# Nanobody design against a DUF2007 domain-containing protein from Parvularculaceae

Target sequence: MSLVEIMILEDAGSISFVENVLRSENIVFRVAGDDHSPGRRPRLLVAKDDLEHAYNLLIEIGFEKRVYSKPRLGLQ

Starting nanobody (both chains numbered sequentially): EVQLVESGGGLVQAGGSLRLFCAASGFTVSSYDMAWLRQAPGKRREWVALITTSGSTYYADSVKDRFTISRDNAKNTVSLQMNSLKPEDTAIYFCARLGGGRARLWGQGTQVTVSS

The two are predicted to dock like this:
């Protein structure tokens, strides 16, 4: 299963909220980069097959400014 | 039957306070992560506050230090205390049940209008 990075996550609250929403929509995802490296922010990755669904959902719930652009994600 | 019903909205002057309530039936609020979201006219829905099953709370930056989410397990409710309200807090506020791989559940919403 291919995972595609779709946005940077800003804080623990946003991580928790997004995880719960994606889980409720049965979108396959991972949060990566939650390590001890200074300046690293966690990244949200979603399954390629769910990419458009996740994109539209994240825009709908207010993450438009953080979700990567359609060209960057390979979407039309 | 599983439902969420929001209440407590109204008209309030800037600087004022309101407390919103979310009554759940058909499930136990402490078994799910619960959230408040809001939608202002002409804008997309945005998240406001989250309370996890462990009781940890998180807030959107725009409401941090002004809003408090809490849970009353005896009444099976979630509430949102909103202090120092601003006109930009004007929105329909929705209570949501999240997590667990189940479909997202929303209430009908309650209108909050903050006048200048």
């Amino acid at each position: 299963m291919s995972l595609v990075e779709i946005m940077i996550l800003e804080d623990a609250g946003s991580i928790s909220f997004v995880e719960n929403v994606l889980r409720s929509e049965n979108i396959v995802f991972r949060v990566a980069g939650d390590d001890h490296s200074p300046g690293r922010r966690p990244r949200l990755l979603v399954a390629k097959d769910d990419l458009e669904h996740a994109y539209n959902l994240l825009i709908e719930i207010g993450f438009e400014k953080r979700v990567y652009s359609k060209p960057r994600l390979g979407l039309q | 039957e599983v439902q969420l019903v929001e209440s407590g909205g109204g008209l309030v002057q800037a600087g004022g306070s309101l407390r919103l309530f979310c009554a759940a039936s058909g499930f136990t609020v402490s078994s799910y992560d619960m959230a408040w979201l809001r939608q202002a006219p002409g804008k997309r829905r945005e998240w406001v506050a989250l309370i996890t099953t462990s009781g940890s709370t998180y807030y959107a930056d725009s409401v941090k230090d002004r809003f408090t989410i809490s849970r009353d397990n005896a009444k099976n409710t979630v509430s949102l205390q909103m202090n120092s309200l601003k006109p930009e807090d004007t929105a329909i506020y929705f209570c949501a049940r999240l997590g667990g791989g189940r479909a997202r559940l929303w209430g009908q919403g309650t209108q909050v209008t903050v006048s200048s």

All structures and binding effects described here come from computation, not from experiment.

## Y58P/R104W

This candidate is predicted to improve binding and becomes the running best. In the binder's CDR3, Arg104 forms a salt bridge with target Glu25 and touches Leu57. Trp104 keeps a hydrogen bond to Glu25 while covering Val21, Leu57 and Ile61, a hydrophobic patch that plausibly suits an indole ring. In CDR2, Pro58 rests against target Ser16, which Tyr58 only grazes. Binder Leu98 also gains contact with Val21, and framework Trp47 adds a backbone hydrogen bond to Ile61. Neither swap is tested alone.

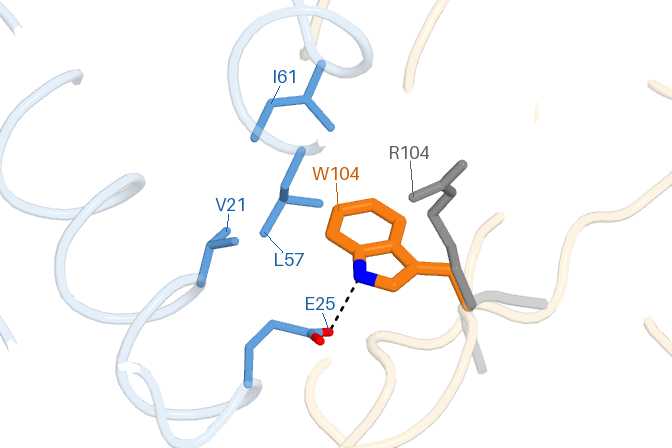
R104W by target Val21, Glu25, Leu57 and Ile61, with the old side chain gray, the new one orange and the target blue. Here and below, any dashes link polar atoms that lie close in one sampled model; some don't hold up in repeat predictions, and the text doesn't count them.

## L98H/G100S/G101L/R102Y

These CDR3 swaps rank far worse, and no reliable complex emerges. In the running best, binder Leu98 contacts target Val21, Gly100 and Gly101 form backbone hydrogen bonds with Ser24, and Arg102 brushes Glu25. A more polar residue at 98 or a less flexible loop could be responsible.

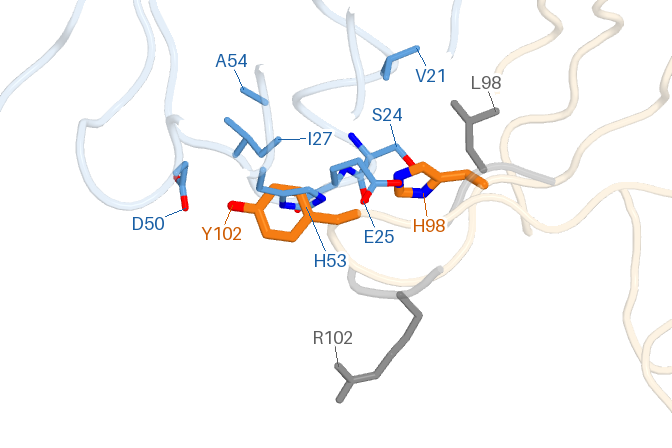
L98H and R102Y, overlaid on the earlier pose near target Val21, Ser24 and Glu25.

## L50F/G101N

The predicted effect is strongly negative, with no dependable binding mode. Leu50 in CDR2 lies against target Phe17 and Asn20, where a rigid ring may fit poorly. Replacing binder Gly101 might also disturb its backbone bond to Ser24.

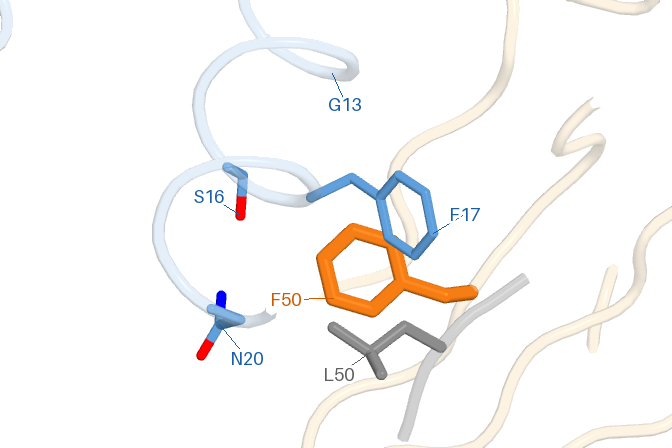
L50F near target Phe17 and Asn20.

## D33Y/T52Y/L98Q/W104L

The modelled interface deteriorates sharply, leaving the binder's placement uncertain. Tyrosines add bulk at CDR1 position 33 and CDR2 position 52, both near target Asn20. Binder Gln98 is a polar replacement for a residue touching Val21, and Leu104 lacks the tryptophan's broad face and hydrogen-bond donor.

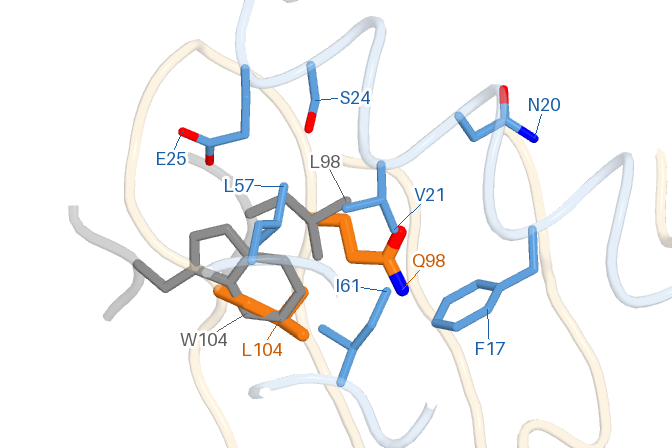
W104L and L98Q near target Val21, Glu25, Leu57 and Ile61.

## D33Q/L50Y/T52L/L98N

This combination is predicted to impair binding severely, and no trustworthy pose is found. It enlarges binder residues 33, 50 and 52 around target Asn20 and makes the Val21 contact at position 98 polar. Crowding and lost hydrophobic contact are both possible causes.

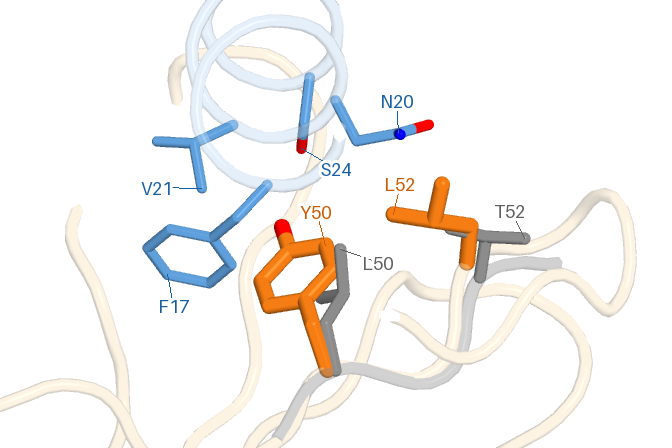
L50Y and T52L, overlaid on the earlier pose near target Phe17 and Asn20.

## L50I/L98I

The candidate with two isoleucines ranks worse. Binder Ile50 retains target Phe17 but loses Asn20, and Ile98 only skims Val21, Ser24 and Glu25. The framework also loses the salt bridge from Arg44 to target Glu64 and Trp47's backbone bond to Ile61. Since hydrophobicity hardly changes, side-chain shape seems to matter.

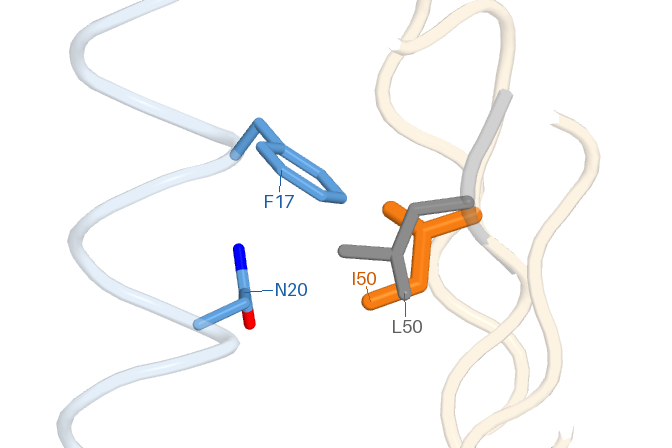
L50I beside target Phe17 and Asn20.

## L50I/T52R/P58I/L98P

Here the predicted effect is heavily negative, and the model cannot place the binder with confidence. The swaps alter binder contacts with target Phe17, Asn20, Ser16 and Val21 together. Arg52 adds bulk and charge, while Pro98 constrains the CDR3 backbone, but no single cause can be identified.

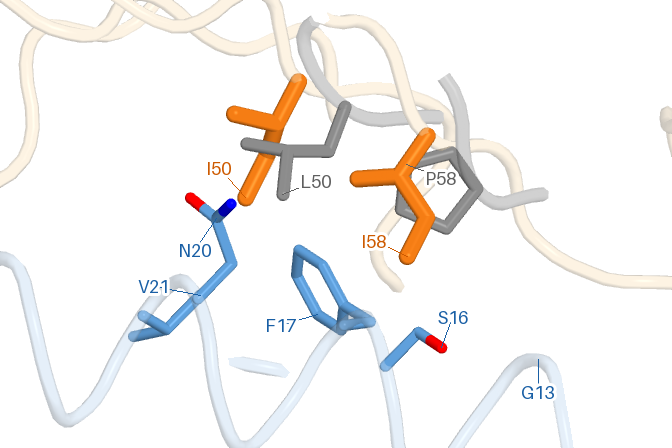
P58I and L50I near target Gly13, Ser16, Phe17 and Asn20.

## D33N/A35V/L50M/G101V

The modelled interface improves greatly, making this candidate the running best. In CDR1, Val35 reaches target Phe17, whereas Ala35 has no stable contact. Binder Met50 keeps the leucine's contacts with Phe17 and Asn20. Asn33 removes a negative charge and still only brushes Asn20, while Val101 gives up the backbone bond to Ser24. Fuller hydrophobic enclosure of Phe17 is a plausible explanation, though the four swaps cannot be separated.

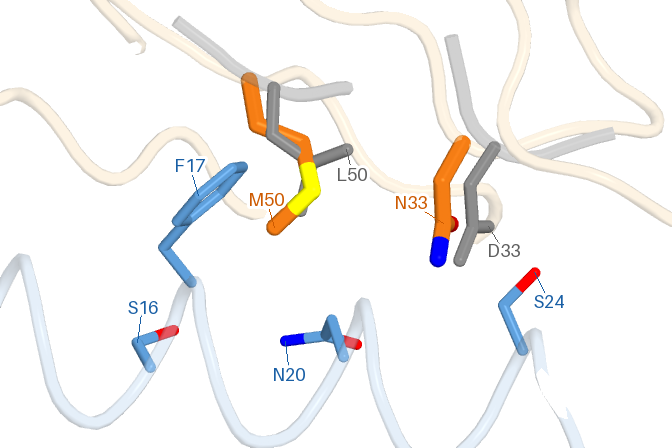
L50M and D33N near target Phe17, Asn20 and Ser24.

## N33T/L98T

This pair ranks much worse. Binder Thr33 merely grazes target Ser24, and the shorter, more polar Thr98 loses Val21. Binder Thr52 gains contact with Asn20, but framework Arg45 and Trp47 lose their backbone bonds to target Gly62 and Ile61. Binder Arg44 leaves Ile59 and approaches the like-charged Lys65. Leu98 may therefore help seat the wider interface.

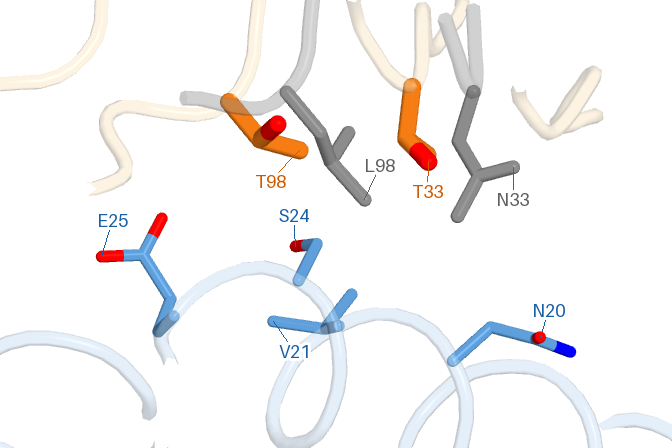
L98T and N33T near target Asn20, Val21, Ser24 and Glu25.

## M50L/W104R

Restoring these two starting residues is predicted to impair binding greatly, and the binder adopts a different pose. Its Leu50 meets target Val21 instead of Phe17 and Asn20. Arg104 lightly touches Gly62 and Glu64, abandoning the tryptophan's contacts with Val21, Ile61 and Glu25. This suggests that Met50, Trp104 or both help fix the orientation.

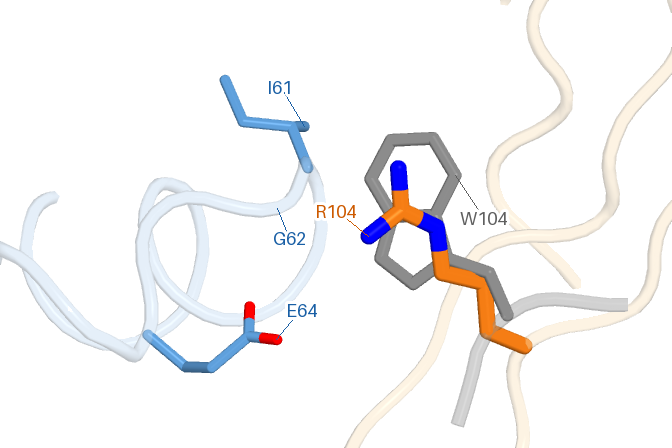
W104R near target Ile61, Gly62 and Glu64, with the old binder overlaid on the new pose.

## M50Y/Y59H/R102Y/W104V

The predicted effect is strongly negative, and the pose shifts. Binder Tyr50 keeps target Phe17 and Asn20 and adds a hydrogen bond to the latter. His59 in CDR2 only grazes Gly13, as Tyr59 does, and position 102 still has no stable partner. Val104 moves to target Glu60, perhaps because it is too small to span Val21 and Ile61. Binder Arg45 and Trp106 also engage Glu60, which apparently does not offset the lost backbone bonds to Gly62 and Ile61.

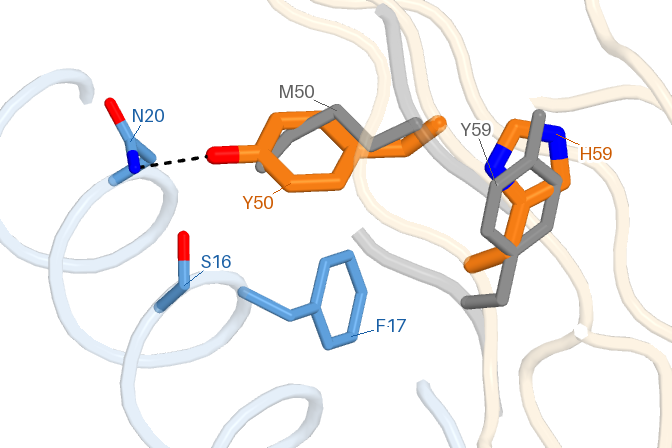
M50Y and Y59H near target Ser16, Phe17 and Asn20.

## T52S/P58L/L98V/R102T

With these swaps, the modelled interface deteriorates. Binder Ser52 loses a faint contact with target Asn20, and Leu58 keeps Ser16 but loses Gly13. Val98 still reaches Val21, and Thr102 is as unengaged as the arginine. Binder Trp106 gains Glu60, but Arg44 leaves Ile59 and Trp47 loses its backbone bond to Ile61. Several small losses may be adding up.

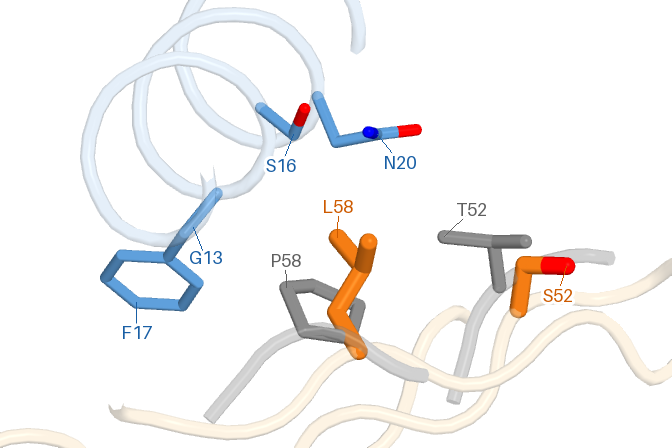
P58L and T52S near target Gly13, Ser16 and Asn20.

## S31D/M50L/P58Y/W104R

This candidate ranks far worse and yields no reliable complex. Ser31 in CDR1 has no stable target contact to lose. The other swaps restore starting residues at binder positions facing Phe17, Ser16 and Val21. They include the unfavorable M50L/W104R pair, so they are likelier causes than Asp31.

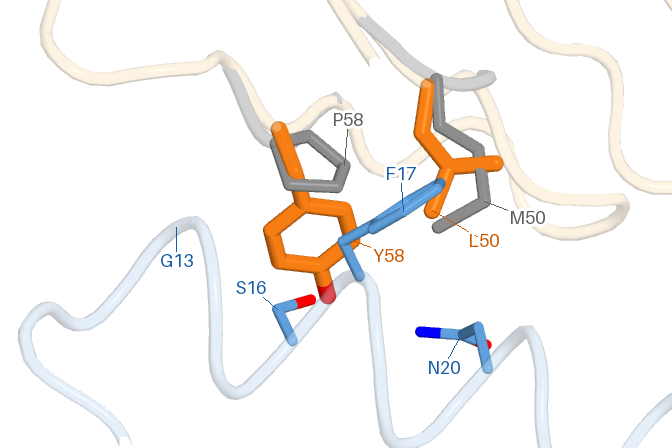
P58Y and M50L, overlaid on the earlier pose near target Gly13, Ser16, Phe17 and Asn20.

## M50V/R102Y

The pair is predicted to impair binding severely, with no convincing pose. Binder Arg102 has no lasting contact in the running best, which points toward Val50 being too short to bridge target Phe17 and Asn20. However, every candidate containing Tyr102 also fares badly.

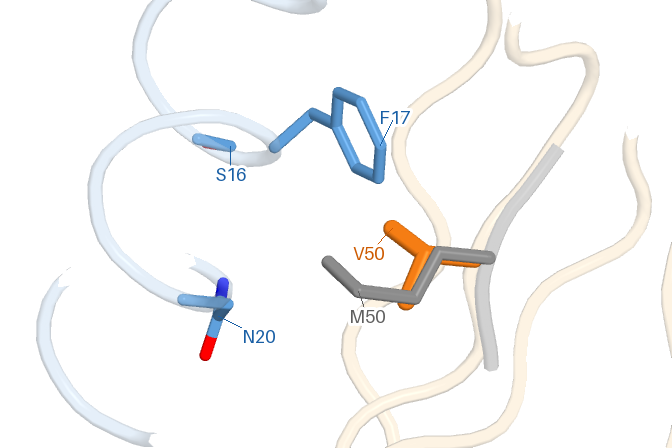
M50V near target Phe17 and Asn20.

## M50S/L98D

The modelled interface deteriorates drastically, and the binder has no well-defined position. Both swaps replace hydrophobic side chains that contact target Phe17 or Val21. Binder Ser50 probably leaves a gap, while Asp98 would put a charge against a nonpolar surface, near the acidic Glu25.

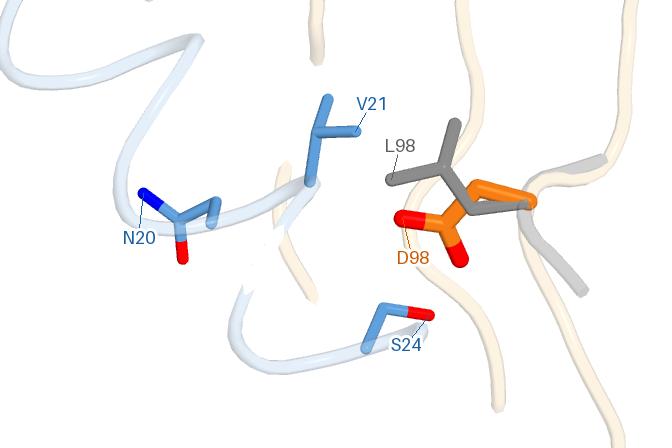
L98D, overlaid on the earlier pose near target Asn20, Val21 and Ser24.

## N33W/Y59D

These swaps rank much worse, without a dependable binding mode. Binder Asn33 and Tyr59 only brush target Asn20 and Gly13, so lost contacts explain little. Tryptophan may crowd the target helix, or aspartate may be unwelcome near target Asp11.

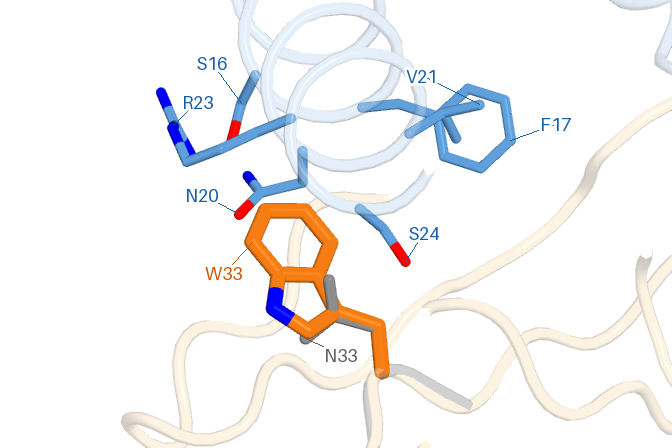
N33W, overlaid on the earlier pose near target Asn20, Arg23 and Ser24.

## S31D/G100P

The predicted effect is positive, and this candidate becomes the running best. Binder Asp31, like the serine, makes no stable contact. Pro100 only grazes target Glu25, but its neighbors engage: Val101 lies against Glu25 and Asn26, and Arg102 forms a backbone hydrogen bond to Glu25. Proline may hold CDR3 in a useful shape, although its effect is not isolated from that of Asp31.

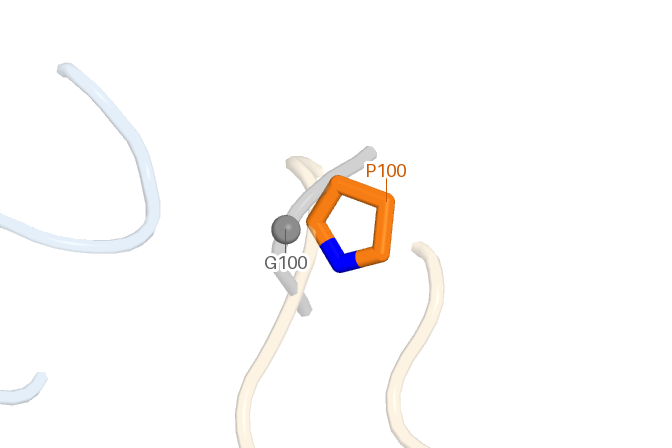
G100P, with no target residue close enough to be drawn.

## What the predictions favor for this target

The best design overall carries S31D/D33N/A35V/L50M/Y58P/G100P/G101V/R104W. It ranks far better than the start and has a confidently predicted interface.

Final sequence: EVQLVESGGGLVQAGGSLRLFCAASGFTVSDYNMVWLRQAPGKRREWVAMITTSGSTPYADSVKDRFTISRDNAKNTVSLQMNSLKPEDTAIYFCARLGPVRAWLWGQGTQVTVSS

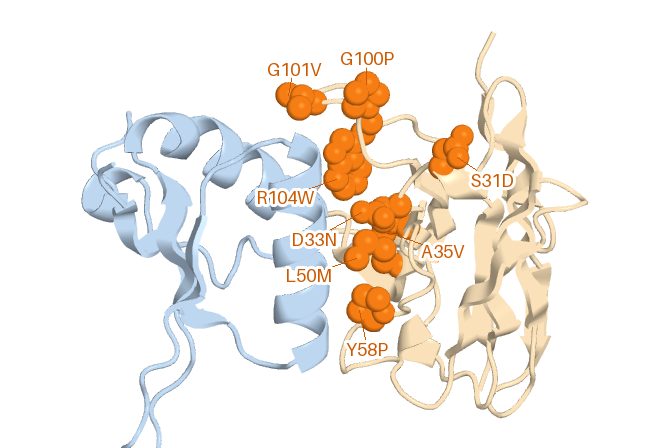
The final complex, with the target pale blue, the binder pale orange and side chains that differ from the start as orange spheres.

The predictions favor hydrophobic cover for two adjoining target patches. Phe17 is surrounded by binder Val35, Trp47 and the long, flexible Met50. The Val21/Leu57/Ile61 patch takes leucine at 98, framework Leu37 and tryptophan at 104, whose large ring also hydrogen-bonds to Glu25.

At the edges, compact Pro58 fits against target Gly13 and Ser16, and the Pro100/Val101/Arg102 segment brings CDR3 to Glu25, Asn26 and His53. The framework contributes Arg44's salt bridge with target Glu64 and backbone bonds from Arg45 and Trp47 to Gly62 and Ile61. Binder Asp61 remains near the like-charged target Asp11, a possible weakness that no swap tests.

The predictions disfavor candidates that replace Leu98, especially with a polar residue, or give up Trp104. They also disfavor short, beta-branched or aromatic residues at 50 and bulky ones at 33 or 52. Because every candidate combines swaps, these preferences are inferred from recurring patterns and are not established for any position alone.